# Antibody substitutions against a Sphingomonas DUF3489 domain-containing protein

Target, the DUF3489 domain-containing protein from Sphingomonas: MTNPSTSTGTGKPTRKSKASKSPDASSRNGPADPKQPSKQDRLAAMLLRDDGATLDHMVESTGWLPHTVRAALTGLKKKGYGITSDKVDGLRTYRAVAPK

Starting Fv, numbered sequentially along each chain: VH: EVQLVESGPALVKPTQTLTLTCSFSGFSLSTSGVGVSWIRQPPGKALEWLALIYSTKYSDYITYSSSLKTRLTISKDTSKSQVVLTMTNMDPVDTATYYCARYGVDEELDIDFIDLWGRGTLVTVSS VL: QPVLTQPPSASGTPGQRVTISCSGSSSFTDDIHVSWYQQVPGTAPKLLIYGNSKRASGVPDRFSGSKSATSASLAISGLQSEDEADYYCAAASTRPDAADVFGGGTKLTVL

Backbone model:
């Protein structure tokens, strides 16, 4: 199966609509077009959920390779997020606590 | 035991397309996040990274060396435990030993790194 | 592309300590991790050090690695004749068009 964040072939139909929460911000004023949350913002949102995310979930959501995802996690730590991980059902799962 | 073995032609003519296969055992591209790169080394010269494929359960994520990206295609065949590199328009300066390499992960340090290299295959492009 | 710079050569006598440097065109931030590879002539590279300072399985503890904000170093203590090889540093690139960047390599001669 392919991932929606890349230009590569197969798609989950719902991947392109993941940012359905931001449809009409553009109608109010300033932004030239409606914007999806940045990829780092999407990672933060995933990690703040109780379920957290695996590395592959983050790769699939962003289309970034693992090294780019790991660099983004370091960026979130520098912004004050508490990033932790542990194994859930044999898979390393990451979570965040928001900055104070 | 995890192994990688490169295969392909030892000699190609200028302008031909090179196809290289990395065959592996002891790990799978279909059931876990696994990364494989191709790296080349011209005789007596330094290592040059070419391309990477990272496979999840659902998709492949690929990047290429910026200077060579118009000439490169990397793909996987999970049924044959193979990664394939294609390089078009070969030139004598492309003469090199070509390696495939696998990424390992250290979960405590939260990093990935090349941990295993194939033995390499020499490709000579005739002048 | 980020450039990793190594001295083209280094030398030492048996029993000495030799250090090989690796400096980047930009600062080595915390999200950059350095690996070191040994390549005996005619063979494939072999992992020595990953994560700046972690030895790969089977690598003797006379090999060590470190990283600062400006450079990384591979140190070989108790130098032996079989340590004569090429040594490459590598780091994961944060650029979307490269996964790894290799240094130019250092040829170590054991005198």
């Amino acid at each position: 199966m392919t991932n929606p964040s890349t230009s590569t072939g197969t798609g989950k139909p719902t991947r392109k609509s993941k940012a359905s929460k931001s449809p009409d911000a553009s109608s109010r004023n300033g932004p030239a077009d409606p914007k999806q949350p940045s990829k780092q913002d999407r990672l933060a949102a995933m990690l703040l959920r109780d379920d957290g995310a695996t590395l592959d979930h983050m790769v699939e959501s962003t289309g970034w390779l693992p090294h780019t995802v790991r660099a983004a996690l370091t960026g979130l730590k520098k912004k004050g997020y508490g990033i932790t991980s542990d194994k859930v059902d044999g898979l390393r799962t990451y979570r965040a606590v928001a900055p104070k | 035991e995890v192994q990688l073995v490169e295969s392909g032609p030892a000699l190609v003519k200028p302008t031909q397309t090179l196809t290289l296969t990395c065959s592996f055992s002891g790990f799978s591209l279909s059931t876990s996040g696994v990364g494989v790169s191709w790296i080349r080394q011209p005789p007596g010269k330094a290592l040059e990274w070419l391309a990477l494929i990272y496979s999840t359960k659902y998709s492949d994520y690929i990047t290429y060396s910026s200077s060579l990206k118009t000439r490169l295609t990397i793909s996987k065949d999970t049924s044959k435990s193979q990664v394939v590199l294609t390089m078009t328009n070969m030139d004598p300066v492309d003469t090199a030993t070509y390696y495939c390499a696998r990424y390992g992960v250290d979960e405590e340090l939260d990093i990935d790194f090349i941990d295993l290299w194939g033995r390499g295959t020499l490709v000579t492009v005739s002048s | 592309q980020p450039v990793l710079t190594q001295p083209p050569s280094a030398s030492g006598t048996p029993g000495q300590r030799v250090t090989i440097s690796c400096s980047g065109s930009s600062s080595f931030t915390d999200d950059i991790h350095v690996s070191w590879y040994q390549q005996v002539p005619g063979t494939a590279p072999k992992l020595l050090i990953y994560g700046n300072s972690k030895r790969a399985s089977g690598v003797p503890d006379r090999f060590s690695g470190s990283k600062s904000a400006t450079s990384a170093s591979l140190a070989i203590s108790g130098l032996q004749s079989e340590d004569e090889a090429d040594y490459y540093c590598a780091a994961a690139s944060t650029r979307p068009d490269a996964a790894d960047v290799f240094g130019g390599g250092t040829k170590l001669t054991v005198l």

All structures and binding effects here were computed, not measured.

## 1. H:D110L

In CDR-H3, H:D110 formed a salt bridge and a backbone hydrogen bond with R70, and both hydrogen-bonded to and lay against Y94. (H: and L: mark the heavy and light chains; unprefixed residues are the target's.) Relative to the starting design, H:D110L made a poorer predicted binder. No reliable pose emerged, perhaps because nothing here compensated for the lost polar contacts.

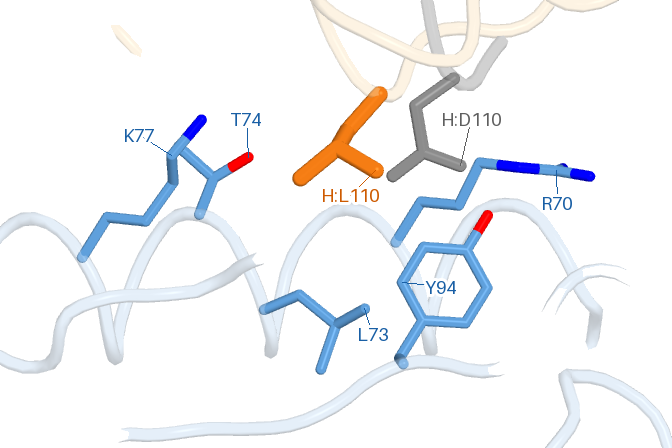
H:D110L near target R70, L73 and Y94, with the old side chain gray, the new one orange and target residues blue. In every panel, a dashed line is a polar contact in that particular model; the text follows the consensus of the predictions, so the two can differ.

## 2. L:T94L

L:T94, in CDR-L3, only grazed H67 and A71. The leucine mutant came out worse in the prediction than the running best, still the starting design. It brushed T68 and A71, while H:T56 lost its hold on E60. The added bulk apparently gained little and disturbed a distant contact.

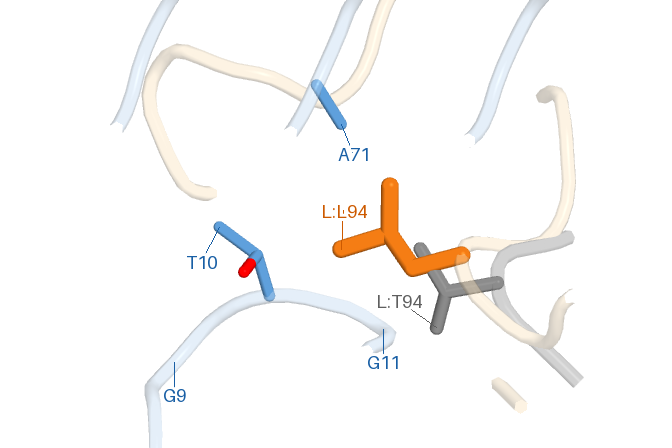
L:T94L near target A71, with the old binder superposed on the new pose.

## 3. L:A98E

L:A98, also in CDR-L3, made marginal contact with H67. Versus the running best, L:A98E was predicted to bind better, and it was kept. The pose shifted: L:E98 and L:P96 made backbone hydrogen bonds to H67 and T68 respectively, and L:A92 settled against H67. The benefit probably came from reseating the loop against this helix, since the new carboxylate formed no salt bridge.

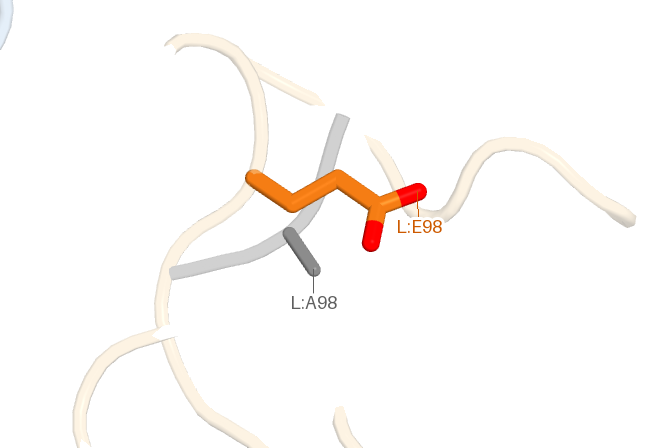
L:A98E, with the old binder superposed on the new pose and no target residue close enough to draw.

## 4. H:G33P/H:Y54L/H:E107L

H:G33, in CDR-H1, hydrogen-bonded to D56 through its backbone. H:Y54, in CDR-H2, hydrogen-bonded to D56 and rested on V59 and P66, while H:E107, in CDR-H3, paired with K87 and R92. Following these substitutions, the antibody was expected to bind far less tightly. It had no dependable pose. A backbone NH, a hydroxyl and a charge vanished together, so none could be blamed individually.

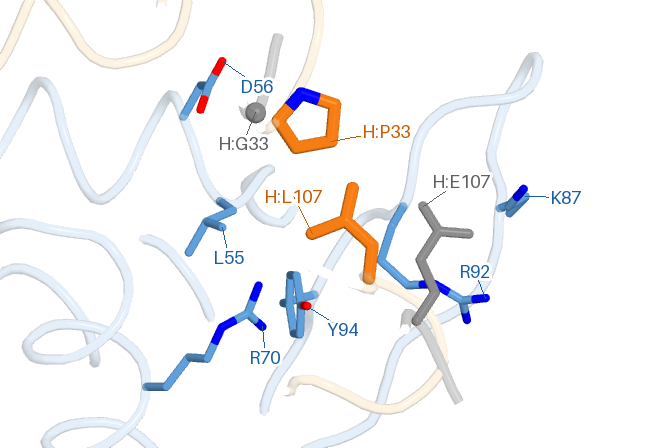
H:E107L and H:G33P near target D56, K87 and R92, superposed on the earlier design's pose.

## 5. H:G33N

This mutant changed only the glycine whose backbone bonded to D56. For predicted binding, H:G33N was severely detrimental. The complex could not be modelled convincingly. Asparagine retains a backbone NH, so the position may need glycine's small size or conformational freedom, which proline also lacks.

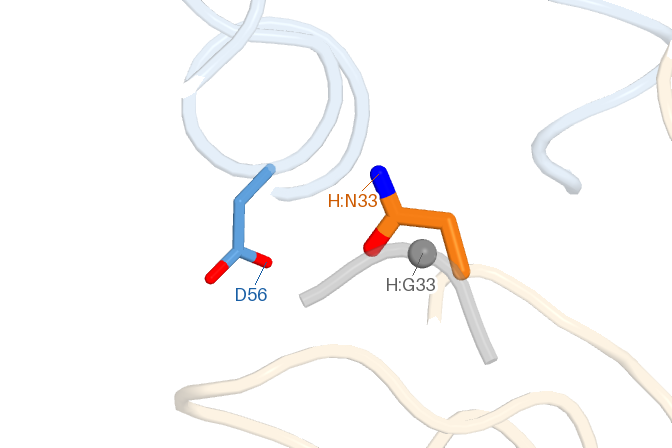
H:G33N beside target D56.

## 6. H:T56I

H:T56, in CDR-H2, lay against D56 and E60 and hydrogen-bonded to E60. Relative to the running best, H:T56I made a poorer binder in the model. Isoleucine touched D56, V59 and E60 but could not supply the hydrogen bond, and the shifted pose pulled L:P96 off T68. This acidic helix face seemed to prefer a hydroxyl to extra hydrocarbon.

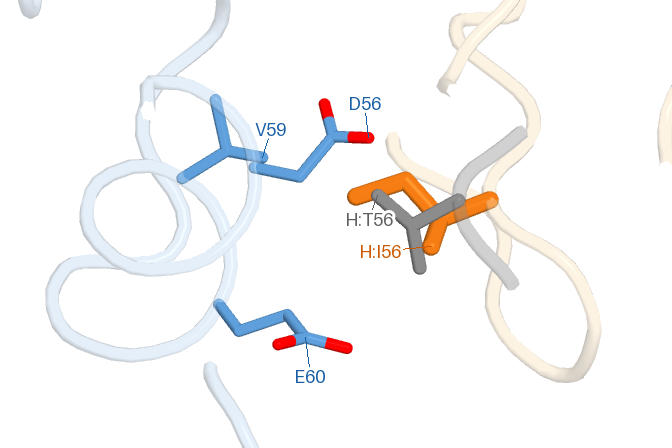
H:T56I among target D56, V59 and E60.

## 7. H:L52I/H:Y61T/L:P96K

In CDR-H2, H:L52 contacted L65, and H:Y61 covered V59, E60 and G63. L:P96 sat against T68 and made a backbone hydrogen bond to it. The computed comparison put this mutant far below the running best. No credible pose remained. Altered branching, a missing aromatic ring or a loosened CDR-L3 could each have contributed.

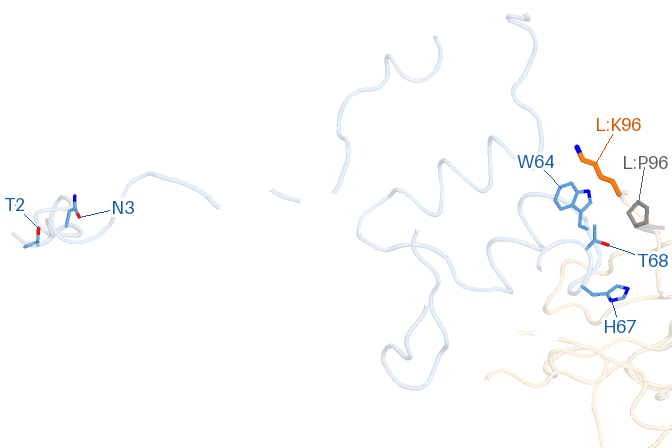
L:P96K near target W64, H67 and T68.

## 8. L:A92F

L:A92, in CDR-L3, offered H67 only a methyl group. Versus the running best, L:A92F bound better by prediction and was carried forward. Phenylalanine also lay against H67, plausibly giving the imidazole a broader surface. As the pose moved, H:Y54 closed onto D56. The backbone hydrogen bonds from H:G33, H:D110 and L:P96 disappeared, so those bonds were apparently dispensable.

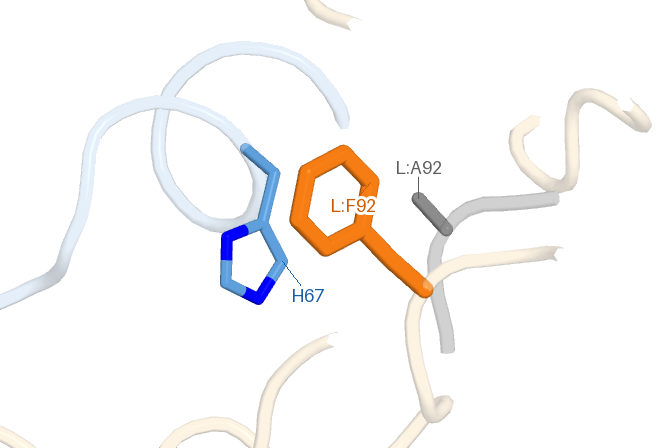
L:A92F beside target H67.

## 9. H:V105E/H:D110V/L:S93L

H:V105, in CDR-H3, skimmed R70, and L:S93, in CDR-L3, skimmed H67. H:D110 still held R70 and Y94. Following these substitutions, predicted binding was far weaker. No trustworthy pose was found. Losing the aspartate was a possible cause, but its effect could not be separated from the other two.

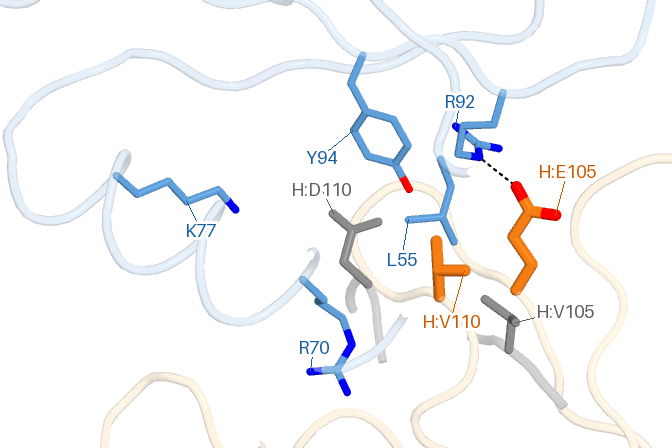
H:D110V and H:V105E near target R70, R92 and Y94.

## 10. H:D110L

This substitution returned on a background containing L:A92F and L:A98E, where the aspartate ion-paired with R70 and hydrogen-bonded to Y94. For modelled binding, it was strongly detrimental. The pose was again unresolved, suggesting that the light-chain gains could not make up for those contacts.

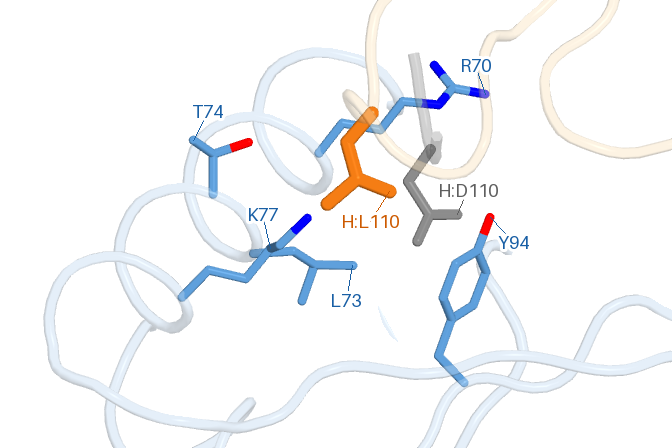
H:D110L near target R70, L73, T74 and Y94.

## 11. H:G35M/H:Y58S/H:D110L

H:G35, in CDR-H1, had no consistent target contact. H:Y58, in CDR-H2, leaned on E60, and H:D110 engaged R70 and Y94. Relative to the running best, the combination made a better predicted binder, and all three substitutions were retained.

In a shifted pose, H:M35 reached P66, H:S58 hydrogen-bonded to E60 and H:L110 met L73. H:V105 moved onto R70 and H:Y61 onto L65. H:E107 gave up K87 but took over hydrogen bonding to Y94, while L:D31 left A71 and T74. Leucine had been harmful alone, so its companions probably enabled an arrangement that gave it a nonpolar partner and satisfied Y94 another way.

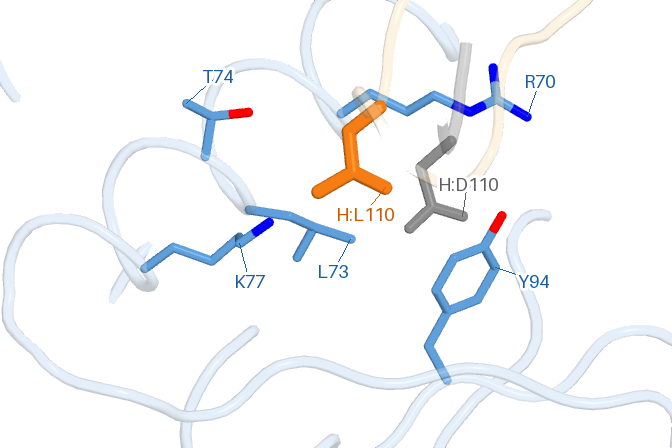
H:D110L near target R70, L73, K77 and Y94.

## 12. H:Y54N/H:E107D/H:D112Q

H:Y54 hydrogen-bonded to D56 and covered D56, V59 and P66. H:E107 engaged R92 and Y94, while H:D112, also in CDR-H3, lay against H67 and formed a salt bridge with R70. The prediction placed this mutant well below the running best. It yielded no convincing pose. All three replacements were polar, but together they removed a ring, shortened an acid and neutralized a charge, any of which might have mattered.

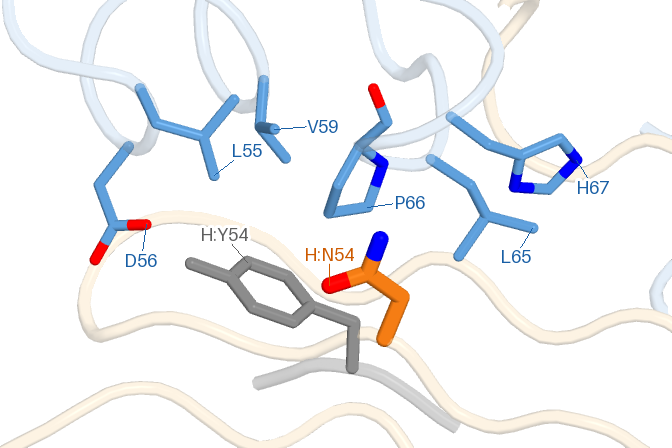
H:Y54N near target D56, V59 and P66, superposed on the earlier design's pose.

## 13. H:S59K

H:S59, in CDR-H2, had no persistent contact with the target. Versus the running best, H:S59K was predicted to bind about equally well, and it was not adopted. Although the pose moved, lysine found no lasting partner either, which probably explained the indifference.

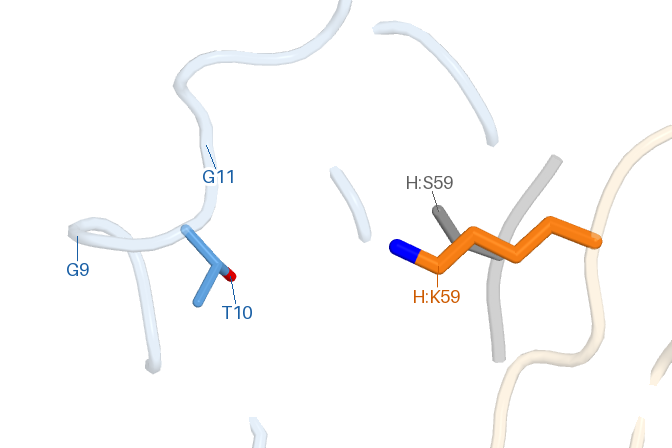
H:S59K near target G9, T10 and G11.

## 14. H:S58Y

This substitution restored the original tyrosine in place of the serine that hydrogen-bonded to E60. Following it, the antibody was expected to bind about as tightly as the running best, and serine stayed. Tyrosine leaned on E60 in a shifted pose, so either kind of contact seemed adequate. That pointed to H:G35M as the likely partner that made H:D110L acceptable, though methionine was never tested alone.

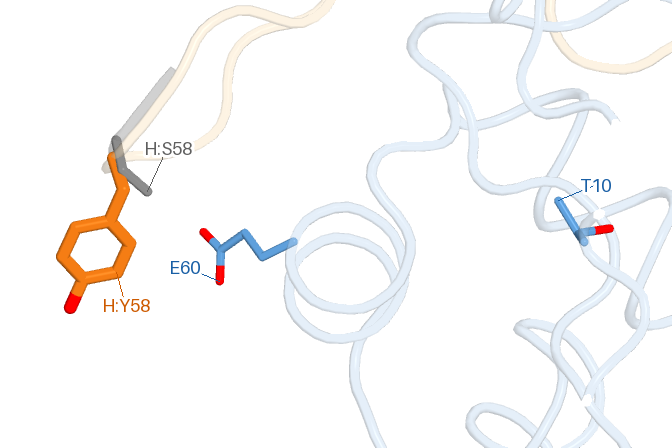
H:S58Y near target T10 and E60.

## 15. L:D30F

L:D30, in CDR-L1, lay at the edge of contact with K78. For computed binding, L:D30F was essentially neutral, and the running best stood. The pose shifted and phenylalanine made no stable contact, suggesting that the aspartate had contributed little.

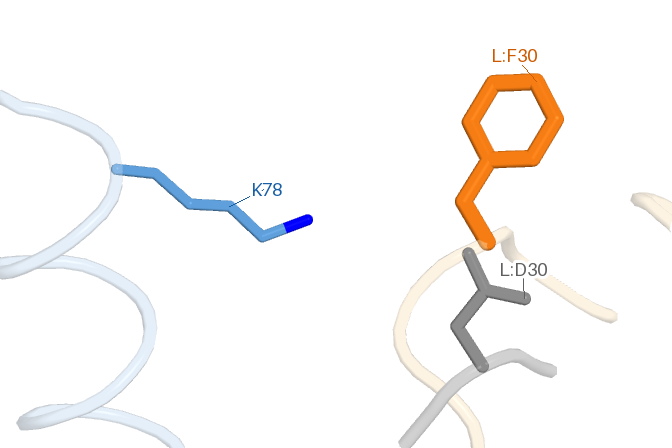
L:D30F near target K78.

## 16. L:D30Y

The same aspartate, only just reaching K78, became tyrosine. Relative to the running best, L:D30Y made a roughly equivalent predicted binder and was not kept. The pose moved again, but the added hydroxyl secured no partner, consistent with a peripheral position.

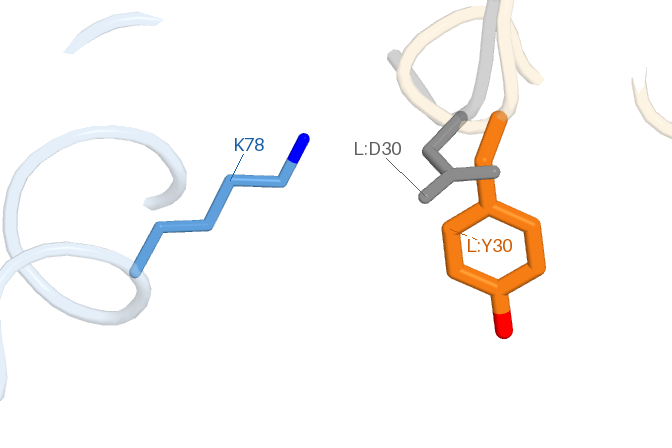
L:D30Y near target K78.

## What the predictions favor

The best design was mutant 11, carrying H:G35M/H:Y58S/H:D110L/L:A92F/L:A98E. It had a confidently modelled interface and far better predicted binding than the starting Fv.

Final sequence: VH: EVQLVESGPALVKPTQTLTLTCSFSGFSLSTSGVMVSWIRQPPGKALEWLALIYSTKSSDYITYSSSLKTRLTISKDTSKSQVVLTMTNMDPVDTATYYCARYGVDEELLIDFIDLWGRGTLVTVSS VL: QPVLTQPPSASGTPGQRVTISCSGSSSFTDDIHVSWYQQVPGTAPKLLIYGNSKRASGVPDRFSGSKSATSASLAISGLQSEDEADYYCAAFSTRPDEADVFGGGTKLTVL

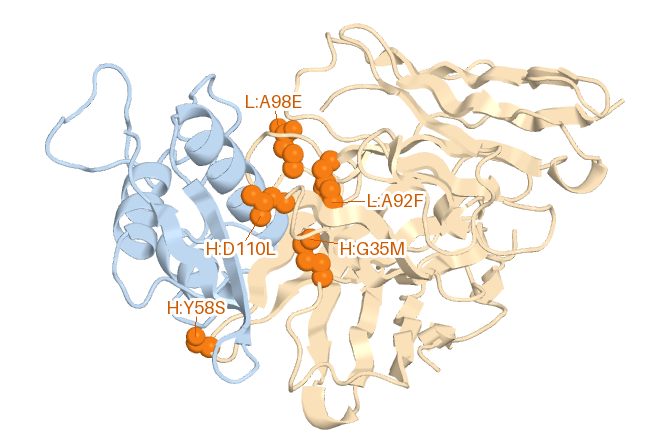
The final complex, with the target pale blue, the binder pale orange and side chains that differ from the start as orange spheres.

The predictions favored nonpolar cover over V59, L65 and P66, supplied by H:M35, H:L52, H:Y54 and H:Y61, together with hydroxyls for the neighboring acids: H:Y54 for D56 and H:T56 for E60. At H:58, serine and tyrosine served equally. Around H67 and T68, they favored an aromatic at L:92 and glutamate at L:98, with backbone hydrogen bonds from L:D97 and L:E98.

The target's basic residues took carboxylates, with H:D112 at R70, H:E107 at R92 and L:D31 at K78, although none of these three was tested singly. Leucine at H:110 suited L73 only in designs that also carried H:M35.

The predictions argued against replacing H:G33, putting isoleucine at H:56 or leucine at L:94, removing H:D110 without compensation, and stripping several established aromatic or charged contacts at once. Lysine at H:59 and aromatics at L:30 offered no predicted gain.